# Nanobody design review: a phage protein from Cyclobacteriaceae

Target, a phage protein from Cyclobacteriaceae: MISEKELKELKARLPYGYFKKTIEKSGMSERSVAYFFSGQSYNLDIHAAAIQVADEYEELKAVKLKRKNAVSHG

Starting nanobody, numbered sequentially along the chain: QVQLAESGGGLVQPGGSLRLSCSASGGSSRIVYMGWYRQAPGKQRELVASILGYLSPRTNYADSVKGRFTISRDNVEKRVYLEMNNLKPEDTAVYYCNARVNGVNYWGQGTQVTVSS

Predicted starting complex, target first:
Amino acid sequence: MISEKELKELKARLPYGYFKKTIEKSGMSERSVAYFFSGQSYNLDIHAAAIQVADEYEELKAVKLKRKNAVSHG
Amino acid sequence: QVQLAESGGGLVQPGGSLRLSCSASGGSSRIVYMGWYRQAPGKQRELVASILGYLSPRTNYADSVKGRFTISRDNVEKRVYLEMNNLKPEDTAVYYCNARVNGVNYWGQGTQVTVSS
């Protein structure tokens, strides 16, 4: 299960377009994904997909920061 | 496709400690969910601990093991660990490593943990 606090923290990590990306990665229906993000239901595959979307976004931001810093210091 | 191999089981006295290890191989993608389950004779397989994510991983524990067991992972080596402290006779079971990838559960063959005087 996911707590209300944990769900809010996850949403704060997600990029624009996270809903569609979560559908694609989980293979779950739009309704099931919507119920997960509204806190009405829990699904491990949707939860894992959402975390993957968030982690990939965090990794992308870290790569962009490294590129910016390398150019700025060079 | 994903293959799991457990190690670290054995016989230990009550109050003792063990550390289980599970290595994952196969598949082409990162494994977001990994966990430890256990099954005692005549009982259903039950979740012991799980770890979800890799940058800021979410852990979950069965009530019966909270404060005594710790799950962790090494994403570089694709390993998950279960550190078990203050072991009790009721912890005796076969412990299984689990990974869930694209809606499919993968299981190791299990490692026996026996807690007995």

All structures and binding effects described here were predicted by computation, and none was measured in a laboratory.

## CDR1 and the target helices

The first variant carried V32A, shortening a CDR1 valine that rested against target Ala48 and Gln52. Predicted binding was unchanged, and the starting design remained the parent, the best design so far. Ala32 kept only the Ala48 contact, suggesting that the contact with Gln52 contributed little.

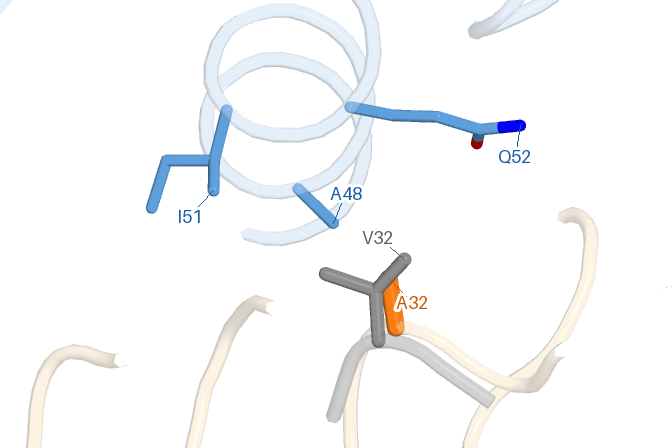
V32A beside target Ala48, Ile51 and Gln52, with the old side chain gray, the new one orange and target residues blue. Dashes in these pictures mark polar contacts in a single prediction; the description keeps to bonds found in a majority of the models.

S28T added a methyl group to a CDR1 serine that had no consistent contact with the target. It was predicted to be harmless but offered no gain, so it was not kept. Thr28 also stayed clear of the target, which probably explains the indifference.

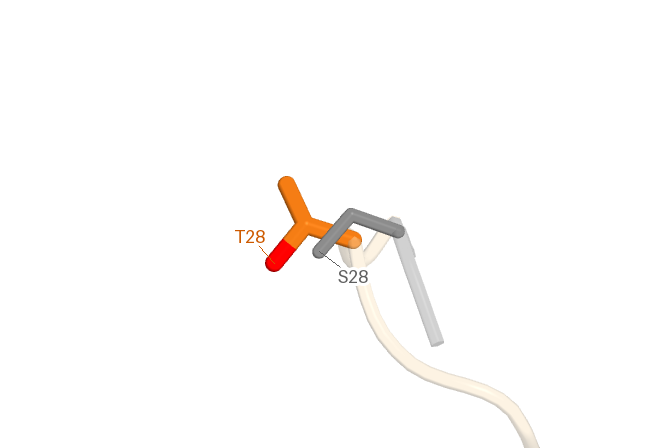
S28T, with no target residue near enough to draw.

## The CDR2 contacts and their CDR1 neighbours

R30K, L52S and R58K came together. Binder Arg30 had formed a salt bridge with target Glu59, and Leu52 had nestled against target His47, Ala48 and Ile51. Arg58 had paired with target Glu6, touched His47 and hydrogen-bonded to the Met1 backbone. Predicted affinity fell sharply, and the variant could not be placed reliably on the target. Losing leucine's hydrophobic surface is a plausible cause, although the lysines, with their shorter reach, may share the blame.

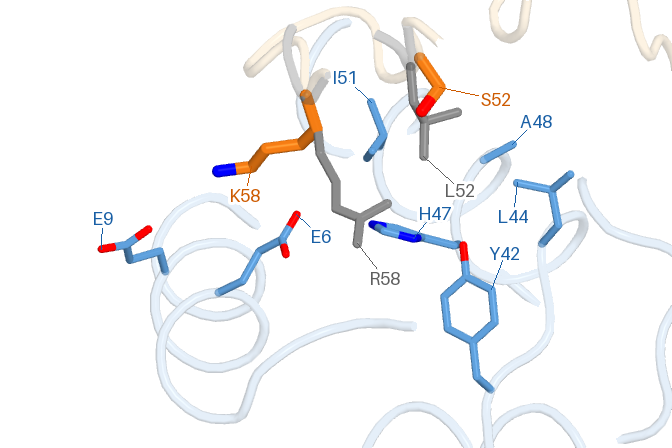
R58K and L52S laid onto the parent's pose, near target Glu6, His47, Ala48 and Ile51.

L55V shortened a CDR2 leucine lying along target Asp55, Glu58 and Glu59. Predicted binding was greatly improved, and this variant became the parent. Val55 still touched Asp55 and Glu58 but no longer Glu59. A compact, beta-branched side chain may fit this acidic surface better or steady the loop, though the contacts alone do not explain so large a gain.

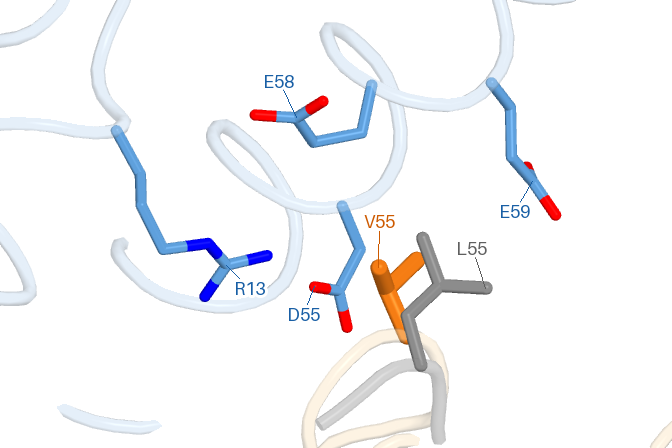
L55V with target Arg13, Asp55, Glu58 and Glu59.

On this parent, L52V shortened the leucine that touched target His47, Ala48 and Ile51. The mutation was predicted to be very harmful. Val52 retained Ala48 and Ile51 but lost His47, so it was probably too short to span the patch.

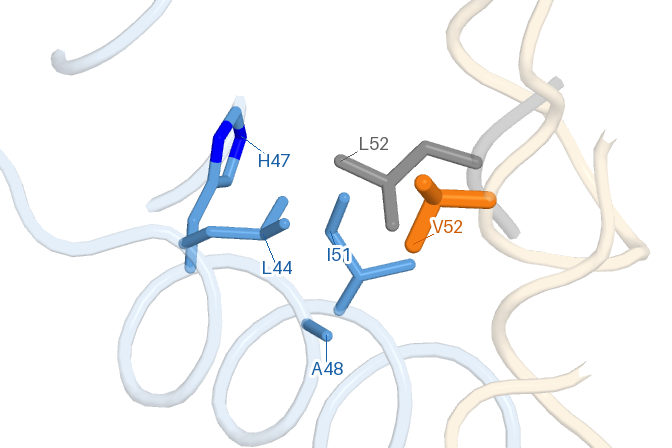
L52V with target Leu44, His47, Ala48 and Ile51.

The next variant combined V32D, Y33D and L52Y. In the parent, Val32 touched target Ala48, Ile51 and Gln52, Tyr33 lay against target Leu44, and Leu52 covered its patch around Ala48. Predicted binding was greatly reduced, and no dependable model of the complex emerged. Two carboxylates would be costly to bury on this largely nonpolar surface, and tyrosine may have been too bulky, but these effects were not separated.

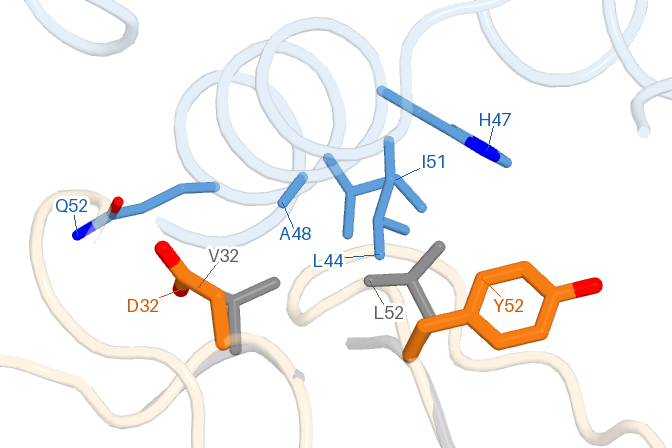
L52Y and V32D laid onto the parent's pose, near target Leu44, His47, Ala48, Ile51 and Gln52.

V32L enlarged the valine seated against target Ala48, Ile51 and Gln52. A steep fall in predicted affinity followed. Leu32 touched only Gln52, and binder Tyr54 lost its packing against target Asp55. Since alanine had been tolerated in the starting design, this site seems to accept a smaller side chain more readily than a larger one.

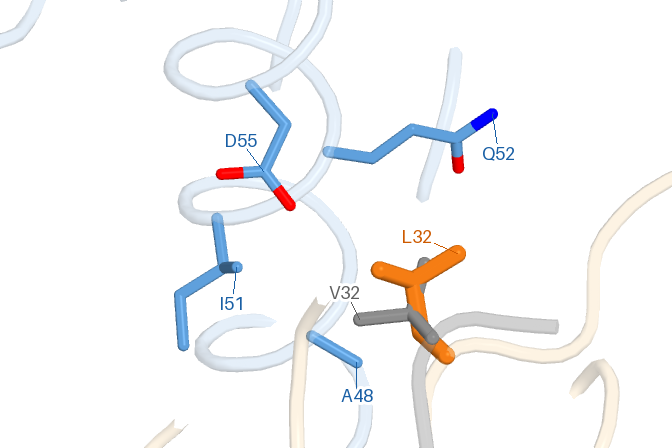
V32L with target Ala48, Ile51, Gln52 and Asp55.

## The CDR2 turn facing target Asp55

Y33M, Y54T and V55Y altered three packing residues. Tyr33 had touched target Leu44, Tyr54 had leaned on target Asp55 and hydrogen-bonded to it through its own backbone, and Val55 had touched Asp55 and Glu58. The combination was predicted to be very harmful. The nanobody shifted, with Met33 against target Leu44 and Ala48, Thr54 hydrogen-bonded to Asp55, and Tyr55 against Arg13. Binder Arg100 also came away from Leu44, and the new contacts apparently could not replace the original fit.

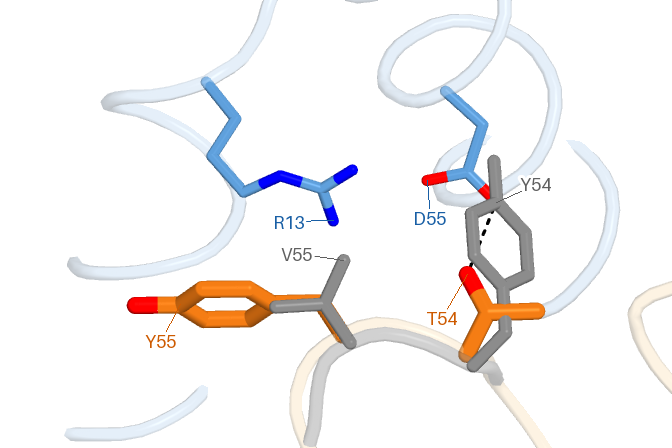
V55Y and Y54T near target Arg13 and Asp55, with the parent laid onto the variant's pose.

G53L put a side chain on a glycine that only grazed target Ile51 and Asp55. Predicted affinity fell. Leu53 found no lasting contact, the nanobody moved, and Tyr54 lost both interactions with Asp55. Binder Arg30 traded target Glu59 for Asp55 and came near the like-charged target Arg13. There was probably no room for leucine in the original arrangement.

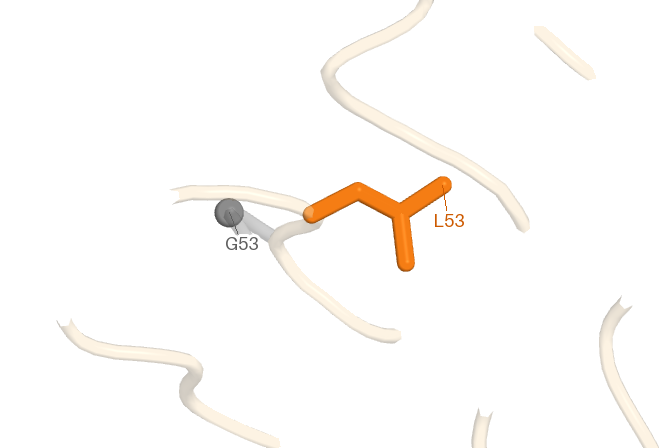
G53L, with the parent laid onto the variant's pose and no target residue close enough to draw.

R30H, Y54K and S56N replaced the arginine paired with target Glu59, the tyrosine held against target Asp55, and a serine that brushed Asp55. Together they reduced predicted binding. His30 hydrogen-bonded to Asp55 and Lys54 paired with Glu59, while Asn56 had no regular partner. Binder Val55 lost its packing on Asp55 and Glu58, as did Arg58 on target Glu6, suggesting that the exchanged polar contacts did not make up for a looser fit.

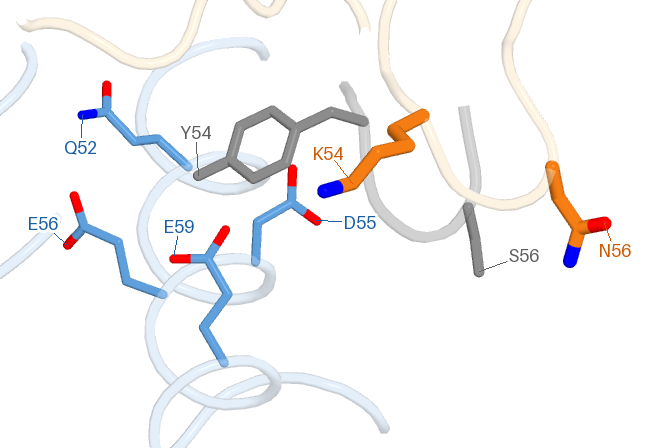
Y54K and S56N with target Gln52, Asp55, Glu56 and Glu59.

G53S made a smaller addition to the glycine beside target Ile51 and Asp55. Predicted affinity dropped steeply, leaving no trustworthy pose to inspect. With both serine and leucine disfavored, the turn may need glycine's unusual backbone angles or the close approach it permits.

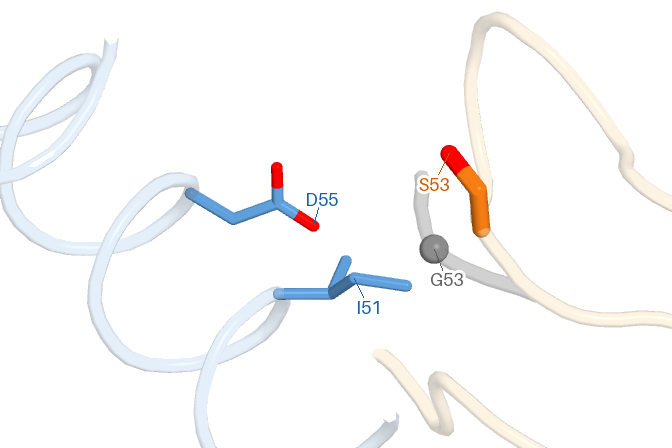
G53S with target Ile51 and Asp55.

L52I, V55R and S56Y changed the leucine on target His47, Ala48 and Ile51, the valine on Asp55 and Glu58, and the serine at the edge of Asp55. Predicted binding was reduced. Ile52 touched His47 and Ile51, Arg55 only skimmed Asp55, and Tyr56 reached target Arg13. Binder Tyr54 lost its hold on Asp55, perhaps because the two larger residues displaced the turn.

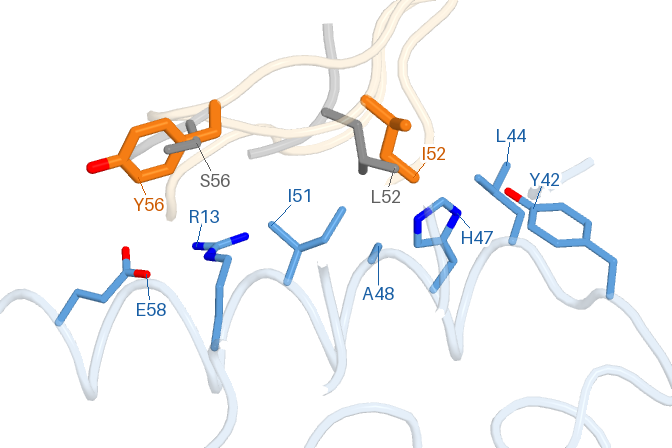
L52I and S56Y with target residues including Arg13, His47, Ala48 and Ile51.

## The target surface from Leu44 to Ile51

R100Y replaced a CDR3 arginine that lay against target Leu44 and formed a salt bridge with Asp45. This was predicted to be very harmful. Tyr100 touched both residues and hydrogen-bonded to Asp45, so the likely loss was the charge pairing, which a neutral side chain cannot supply.

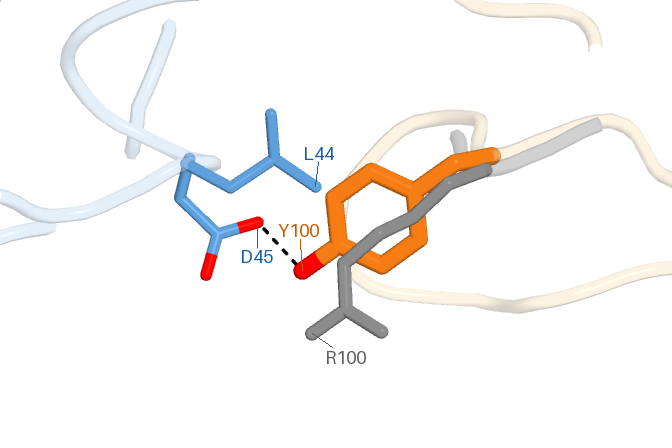
R100Y with target Leu44 and Asp45.

S29R, L52A and Y54F changed a serine that grazed target Gln52, the leucine spanning His47, Ala48 and Ile51, and the tyrosine on Asp55. Predicted affinity fell far below the parent's. Arg29 found no partner, Ala52 scarcely reached Ile51, and Phe54 kept the backbone hydrogen bond without the packing. An underfilled site at position 52 would agree with the L52V result, although the alanine was not tested alone.

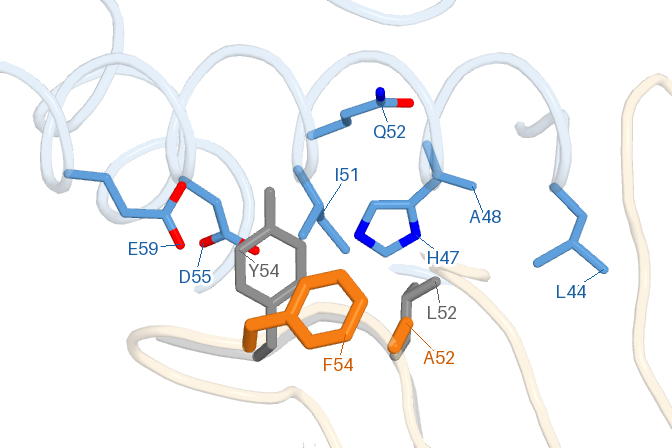
Y54F and L52A with target residues including His47, Ala48, Ile51 and Asp55.

L52I then appeared alone, moving the branch point of the side chain on target His47, Ala48 and Ile51. Predicted affinity rose, and the variant became the parent, carrying Ile52 and Val55. Ile52 kept all three contacts, while binder Arg58 lost its hydrogen bond to target Met1. The contacts do not explain the gain, though isoleucine may fit more snugly. The earlier loss with L52I, V55R and S56Y therefore probably arose from one or both of the other mutations.

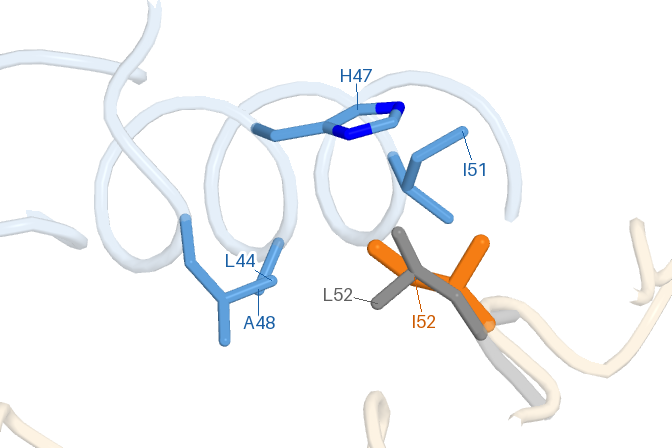
L52I with target Leu44, His47, Ala48 and Ile51.

## The CDR3 edge

M34W, V101Q and N102D changed residues with little hold on the target: Met34 and Val101 had no persistent contact, and Asn102 only brushed target Lys25. Predicted binding was improved, and all three mutations were kept. Gln101 hydrogen-bonded to target Gln52. Asp102 formed a salt bridge with Lys25 and bonded to Gln52 through both backbone and side chain, while binder Gly103 gained a backbone-to-backbone hydrogen bond with Lys25. This polar network probably outweighed the approach of Asp102 to the like-charged target Glu56. Trp34 made no steady contact, and no variant isolated any of the three.

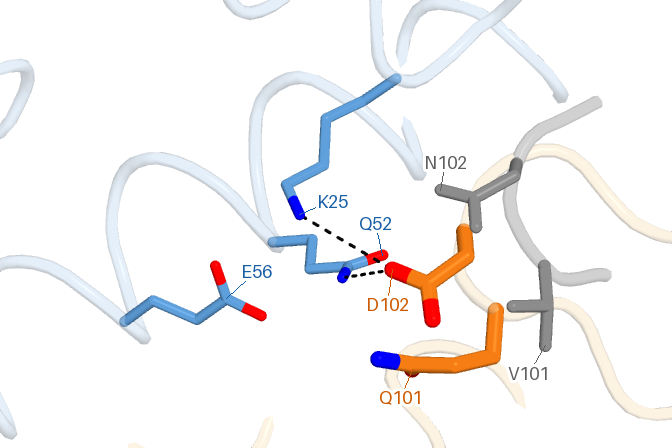
N102D and V101Q near target Lys25, Gln52 and Glu56, with the parent laid onto the variant's pose.

## The whole interface

The best design carried M34W, L52I, L55V, V101Q and N102D. Its predicted binding was greatly improved over the starting design, and its interface was modelled with confidence.

Final nanobody: QVQLAESGGGLVQPGGSLRLSCSASGGSSRIVYWGWYRQAPGKQRELVASIIGYVSPRTNYADSVKGRFTISRDNVEKRVYLEMNNLKPEDTAVYYCNARQDGVNYWGQGTQVTVSS

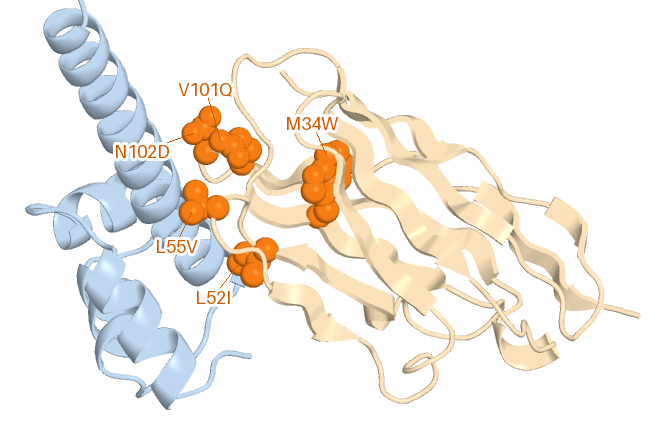
The final complex, with the target pale blue, the binder pale orange and side chains that differ from the start as orange spheres.

The predictions favor closely sized hydrophobic residues over target Leu44, His47, Ala48 and Ile51. Binder position 52 did best with isoleucine, followed by leucine, while valine appeared too short. Position 32 suited valine or alanine, with Tyr33 alongside covering Leu44. Against target Asp55 and Glu58, the favored turn had Gly53, Tyr54 with its backbone hydrogen bond, and a compact Val55.

Around this center, the predictions favor complementary charges. The clearest case was binder Arg100 with target Asp45. The final model also paired binder Arg30 with target Glu59, Arg58 with Glu6 and Glu9, and Asp102 with Lys25, and bonded Gln101 to Gln52, although these positions were changed only in combinations. The predictions argue against a side chain at binder position 53, extra bulk at 32, a shorter residue at 52 and loss of the positive charge at 100. Less directly, they also disfavor acidic residues at 32 and 33 and large residues at 55.